# Fitting a minibinder to a hydrophobic site

A phenylalanine, surrounded by binder side chains, marks the largely hydrophobic site on this target, a polyketide cyclase / dehydrase and lipid transport protein from Marinilabiliaceae.

Target sequence: MTRFESEIKDVNQPASAIYQVLSNFDNFDHLLPEDKISNWQSFGDSCRFEVVGLGQFGLKIVNKDADKMVKYTADGSVPFNFFLWVQLKEIDSSTTKIKVTLDADLNPMLKMVASGPLKKFVGLLAEAIASHTY

Starting binder, with 63 residues in three helices: DDDFDELFDALRDWVRRRHGGDDDFDEFFDLLRDFWRRFRDGDDEELALIRLMIALSWIFFAL

A model of the two together, with the target as the first chain:
Amino acid sequence: MTRFESEIKDVNQPASAIYQVLSNFDNFDHLLPEDKISNWQSFGDSCRFEVVGLGQFGLKIVNKDADKMVKYTADGSVPFNFFLWVQLKEIDSSTTKIKVTLDADLNPMLKMVASGPLKKFVGLLAEAIASHTY
Amino acid sequence: DDDFDELFDALRDWVRRRHGGDDDFDEFFDLLRDFWRRFRDGDDEELALIRLMIALSWIFFAL
């Protein structure tokens, strides 16, 4: 597998606040655009949805470690494996350090052309988590 | 082809409204569109990765 890691980001939140959002797909529903994401279903640790113009997708949480880690993968048929996880380390009651990691099973062609956007995705996800309003 | 360009524009515009006009998000979407344009005639694995990255962007950049 090919691994992409974000920089470590400081988040002005306790680890529990971040973990509570990331560890349950029920918490994503109200964030999603109704005109672009349709048929959203959450089962807590998994979800299914349709992206308008693109098709059906699913995600699931394969590992949780309370206030320390949440790991995601696809729920459904994709032709390659990936894991996306967020590690949390609470420094004090109001500050948590996070890192986002993506492992993807990429053939050499995909590794060459997709590494740029995948590394950028991982860094931007870390920034989105750090700046989210909890 | 034009449908995908509209999809990329819609996603980028929505992300800009949510996270501000951040050059890093714009660069990501430009890179992703270039990846798709290079591999639009590619095999199922290449197309599936692009589709997945778009789907993940809608879900996780909603944060």

All structures and binding effects here are computed, so they are plausible guesses rather than measurements. Positions refer to the binder, while named residues, like that phenylalanine, F121, are the target's unless stated otherwise.

## Variant 1

The replacements are W to F at position 14, touching P33; L to M at 31, touching G116 and P117; and W to F at 58, touching P33, K36, I37 and V51. Would this variant lose grip?

Prediction: No, its grip should tighten, and it becomes the running best. Methionine adds K120, and both smaller rings keep their partners, suggesting that tryptophan's bulk is unnecessary. No replacement can be credited alone.

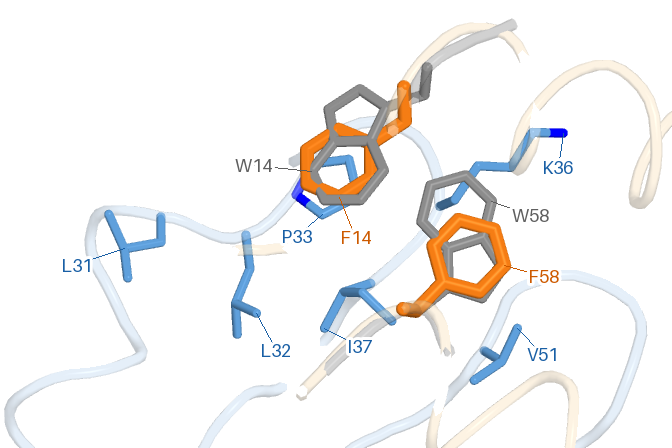
W to F at positions 14 and 58 near P33, K36 and I37, with old side chains gray, new ones orange and target residues blue. Each close-up shows one of several predicted models, with close polar atoms joined by dashes; the discussion ignores those that don't recur across predictions.

## Variant 2

Could E to I at position 46, against L110, and A to L at 62, against L31, weaken the interaction?

Prediction: Yes, they likely weaken it. Isoleucine shifts to M109 and V113, and leucine to P33, perhaps because it cannot fit where alanine sits.

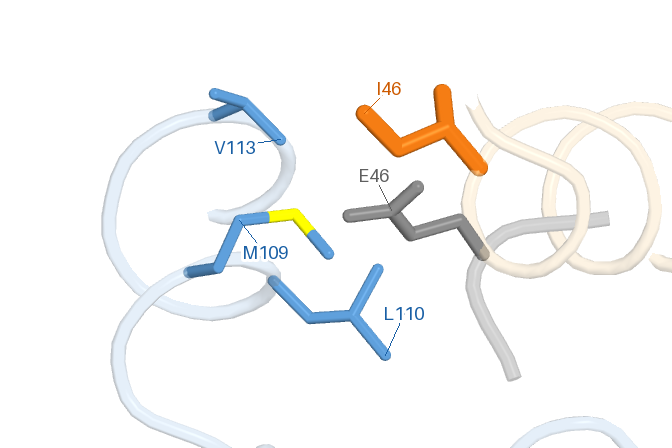
E to I at position 46 near M109, L110 and V113.

## Variant 3

Do A to R at position 10 (touching K36), A to F at 48 (touching P79) and F to Y at 61 (touching F121, L124 and L125) improve on the running best?

Prediction: No, they are a step backward. Arginine gains a salt bridge to D35 and phenylalanine reaches an aromatic cluster, but tyrosine trades F121 and L125 for backbone hydrogen bonds, possibly a poor exchange.

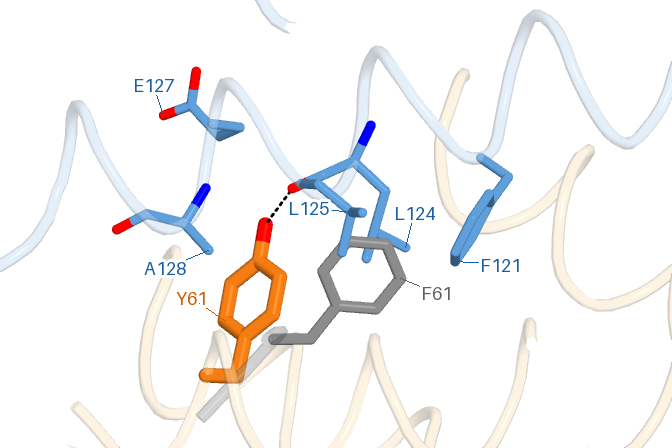
F to Y at position 61 near F121, L124, L125 and A128.

## Variant 4

With F to H at position 39, beside V113, and M to F at 53, beside P117 and L118, would the binder lose grip?

Prediction: Yes, its grip should loosen. Histidine keeps V113, while phenylalanine leaves P117 and adds L102 and F121. Histidine's polarity or phenylalanine's rigidity may suit these nonpolar surfaces poorly.

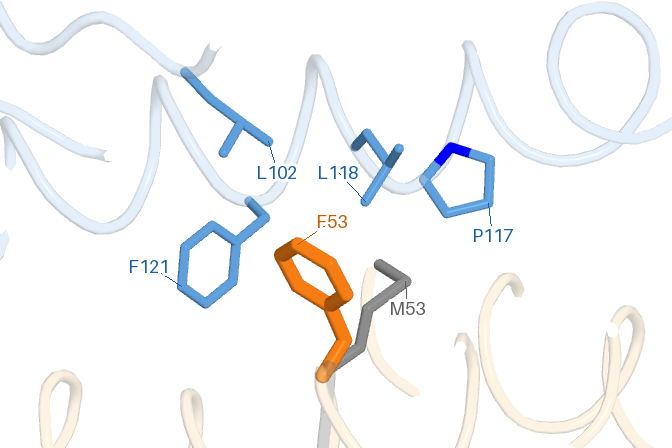
M to F at position 53 near L102, P117, L118 and F121.

## Variant 5

Could L to M at position 49 (against F80 and L110) and I to V at 59 (among F28, L32, F49 and L59) weaken the interaction?

Prediction: Unlikely; it should stay similar. Methionine adds A114 and L118, while valine gives up L32 and L59 but meets W40. Gains and losses may cancel, and the running best stands.

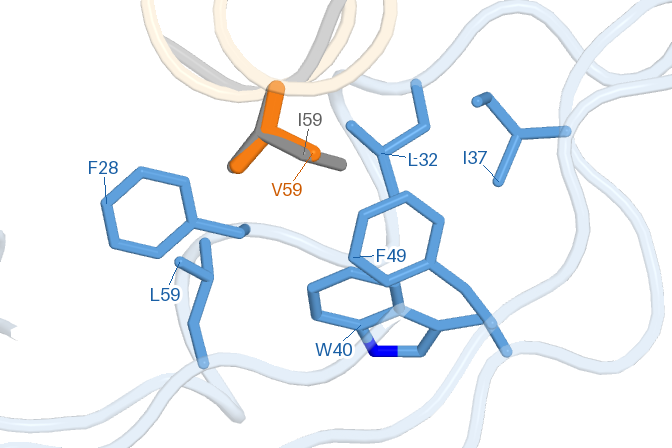
I to V at position 59 near F28, W40 and F49.

## Variant 6

Take E to L at position 46 and L to Y at 49, both touching L110, with F to A at 60, nestled among F28, L59, Y72, L84 and L125. Is this an improvement?

Prediction: No, it's on par and is not kept. Alanine touches only F121, and leucine moves to M109. Tyrosine adds L118 and a hydrogen bond to the A114 backbone, possibly offsetting the lost ring.

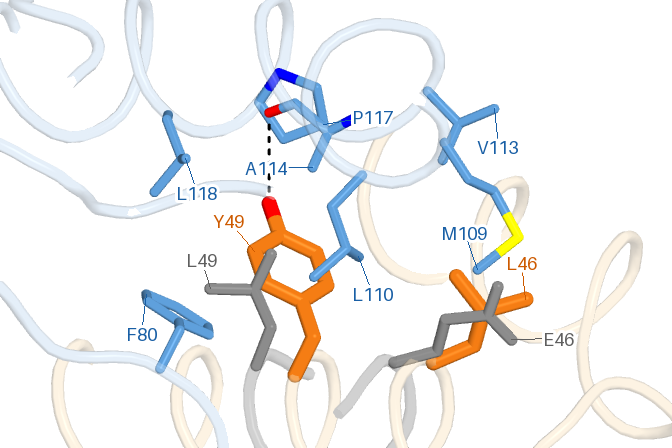
L to Y at position 49 and E to L at 46 near F80, M109 and A114.

## Variant 7

This variant has F to Y at position 14, against P33; R to A at 18, grazing L31 and H132; and R to A at 38, without lasting contact. Would it lose grip?

Prediction: Yes, its grip should loosen sharply. Tyrosine hydrogen-bonds to the L31 and L32 backbone, and neither alanine engages the target. Burying a hydroxyl or stripping arginines from an acidic binder might be costly.

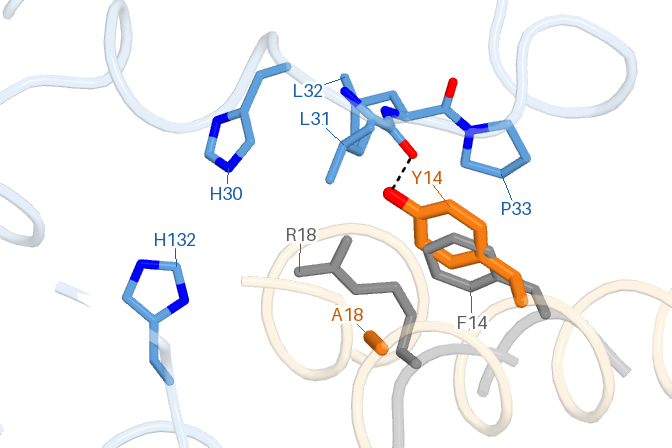
F to Y at position 14 and R to A at 18 near L31, P33 and H132.

## Variant 8

Could A to V at position 48 (on P79), R to M at 51 (on L54 and F57) and L to A at 63 (on F28 and H132) weaken the interaction?

Prediction: Yes, likely by a lot. Valine keeps P79, but methionine loses F57, and the terminal alanine retains only its backbone hydrogen bond to H132. Lost packing against aromatic rings is a plausible cause.

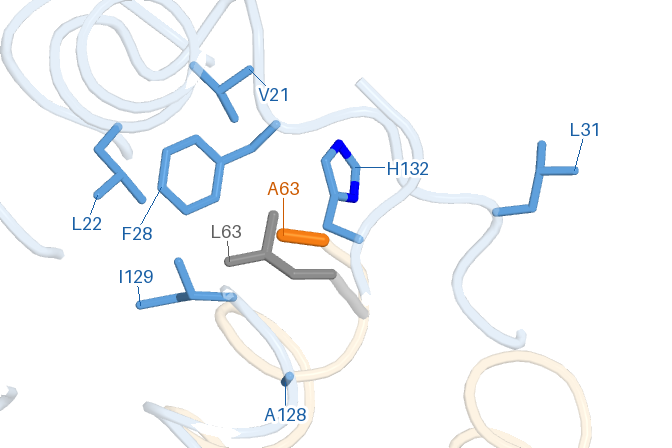
L to A at position 63 near F28 and H132.

## Variant 9

Combine E to W at position 45, hydrogen-bonded to N107; I to M at 59, in the F28 and F49 pocket; and F to Y at 61, on F121, L124 and L125. Does binding improve?

Prediction: No, it's a large step backward. Tryptophan loses the hydrogen bond, methionine exchanges L32 for F25 and W40, and tyrosine again abandons F121 and L125, hinting that its hydroxyl displaces the ring.

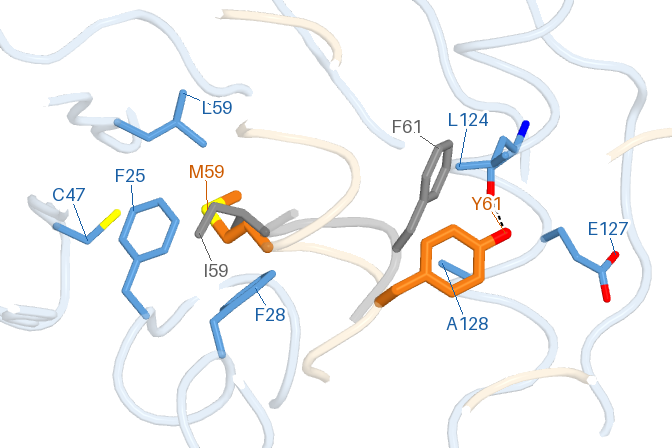
I to M at position 59 and F to Y at 61 near F25, F28 and L124.

## Variant 10

Would grip suffer with F to V at position 14 (on P33), E to R at 45 (bonded to N107) and I to Y at 59 (among F28, L32, F49 and L59)?

Prediction: Yes, it should loosen greatly. Valine keeps P33, arginine only brushes the target, and tyrosine swaps L32 and F49 for F25 and W40. That pocket may resist a large, polar-tipped ring.

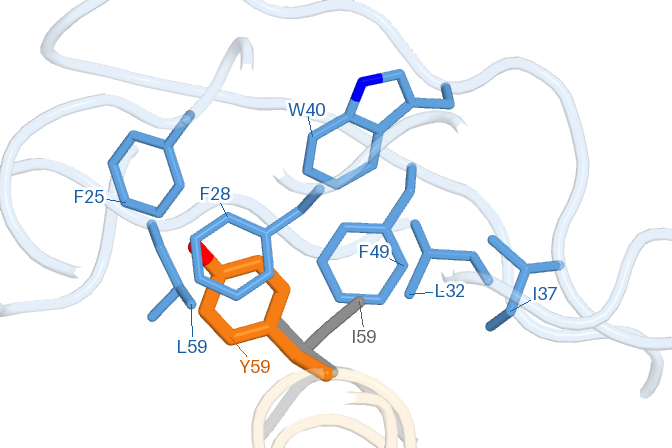
I to Y at position 59 near F28, L32, W40 and F49.

## Variant 11

Could F to Y at position 4, against L54, and L to A at 7, against V51 and L54, weaken the interaction?

Prediction: Unlikely; they should strengthen it, giving a new running best. Both keep L54, alanine releases V51, and binder D3 meets G53. The smaller side chain may let the first helix settle against this target loop.

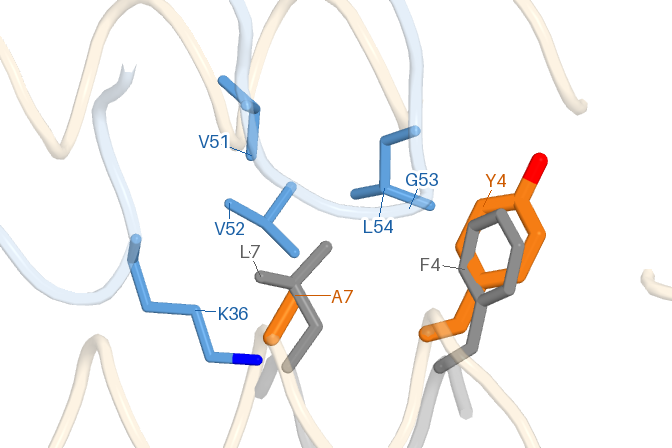
F to Y at position 4 and L to A at 7 near V51, G53 and L54.

## Variant 12

Are E to P at position 45, bonded to N107, and M to L at 53, touching P117 and L118, an improvement?

Prediction: No, they are on par and are not kept. Proline forfeits the hydrogen bond, which seems dispensable. Leucine trades P117 for F121, probably supplying similar nonpolar bulk.

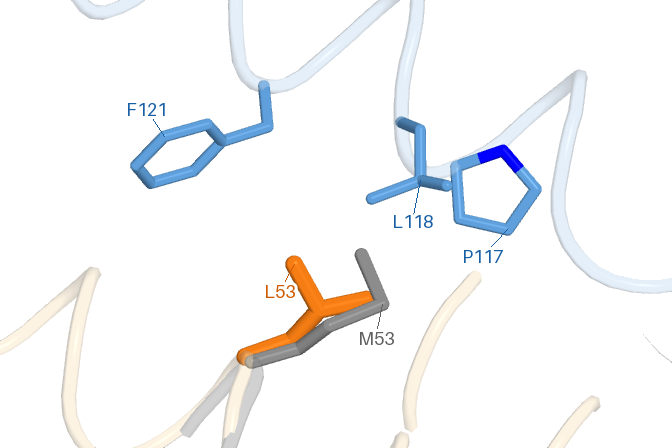
M to L at position 53 near P117, L118 and F121.

## Variant 13

Here M to L at position 53, on P117 and L118, accompanies L to A at 11 and G to V at 21, neither steadily touching the target. Would the binder lose grip?

Prediction: No, its grip should stay about the same, and the running best stands. Leucine holds L118, apparently enough, while the other two remain off the interface.

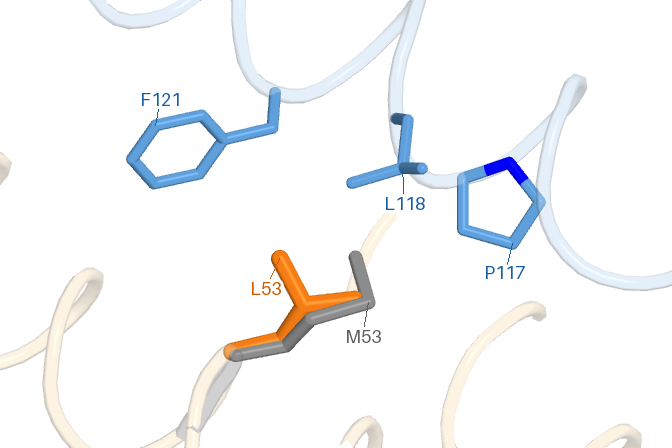
M to L at position 53 beside P117, L118 and F121.

## Variant 14

Could D to Y at position 3, touching G53, and E to Y at 45, bonded to N107, weaken the interaction?

Prediction: Unlikely; it should stay similar, and neither is kept. Position 3 adds L54 and position 45 switches to P79, loop contacts that may contribute little.

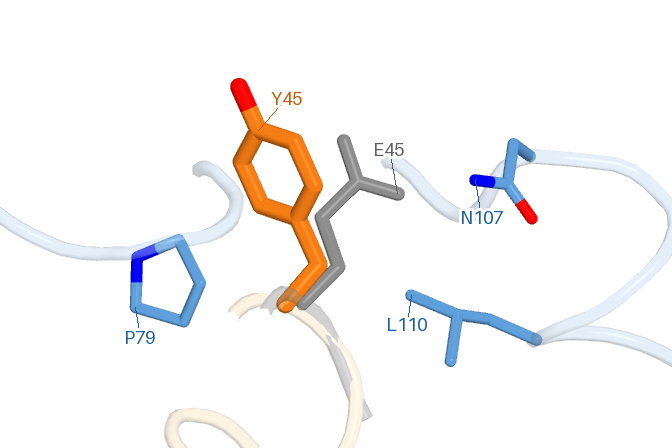
E to Y at position 45 near P79 and N107.

## Variant 15

Do H to W at position 19, on A128, and F to A at 58, among P33, K36, I37 and V51, improve binding?

Prediction: No, they are a major step backward. Tryptophan adds S131, but alanine reaches only I37, probably leaving a hydrophobic gap.

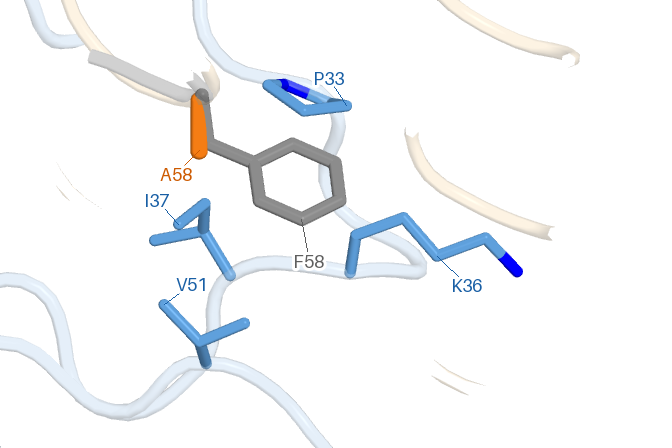
F to A at position 58 near P33, K36, I37 and V51.

## Variant 16

With E to P at position 45, bonded to N107, and A to E at 48, against P79, would grip loosen?

Prediction: No, it should hold about level, and neither is kept. Proline loses N107, while glutamate retains P79, perhaps with its charge facing water.

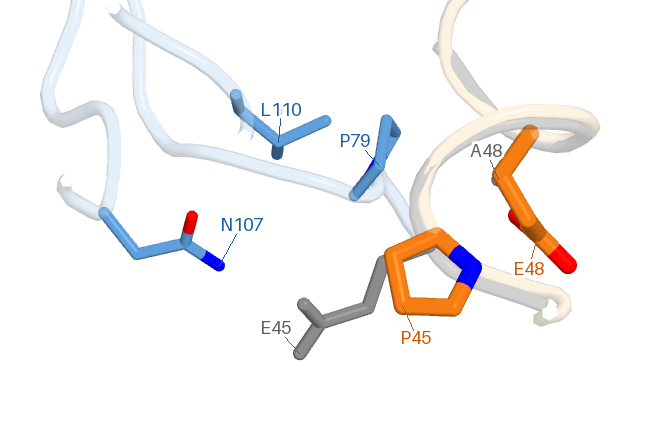
E to P at position 45 and A to E at 48 near P79 and N107.

## Variant 17

Could E to P at position 45, bonded to N107, weaken the interaction alongside D to E at 5 and V to T at 15, which lack stable target contacts?

Prediction: Unlikely; it should stay similar, and the running best stands. Proline rests on L110, probably tolerated because it sits near the start of its helix.

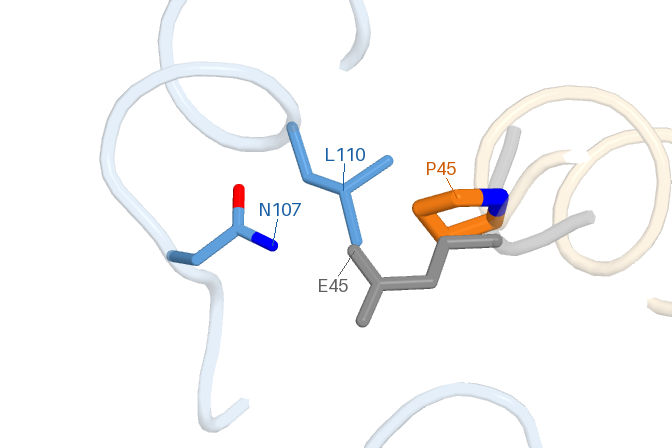
E to P at position 45 near N107 and L110.

## Variant 18

Are F to R at position 14 (on P33), L to F at 52 (on F80 and F82) and F to I at 61 (on F121, L124 and L125) an improvement?

Prediction: No, they are a large step backward. All keep their partners, and arginine hydrogen-bonds to the L31 backbone, so local contacts explain little. Elsewhere, binder E27 loses its K120 salt bridge and binder F28 leaves P117, suggesting that the second helix shifts.

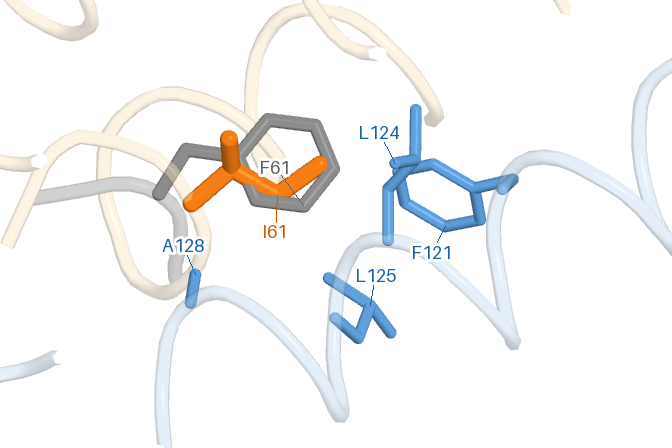
F to I at position 61 near F121, L124, L125 and A128.

## What this target wants

The best design overall is variant 11, which also carries the replacements of variant 1: DDDYDEAFDALRDFVRRRHGGDDDFDEFFDMLRDFWRRFRDGDDEELALIRLMIALSFIFFAL

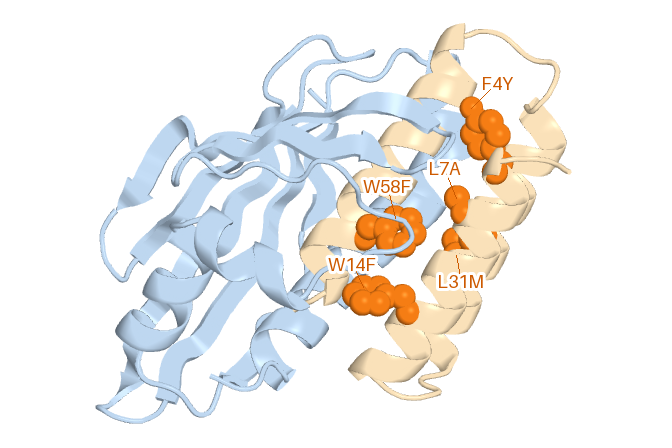
The final complex, with the target pale blue, the binder pale orange and side chains changed from the start as orange spheres.

The predictions favor a hydrophobic third helix at the heart of the interface, with phenylalanine at positions 58 and 61, a compact branched side chain at 59, and methionine or leucine at 53. Arginine at 51 and leucine at 63 look worth keeping, though they are only tested together. Alongside, the second helix lays phenylalanines at 28 and 35 and methionine at 31 along the target helix bearing P117.

On the first helix, the predictions favor phenylalanine at 14 and the pairing of tyrosine at 4 with alanine at 7. Position 45 is fairly permissive, and even the ring at 60 can go when 46 and 49 change with it.

Predicted binding falls in variants with alanine at 58, tyrosine or isoleucine at 61, methionine or tyrosine at 59, or tyrosine, valine or arginine at 14. These are choices to avoid, although each comes with other replacements, so its individual cost remains an inference.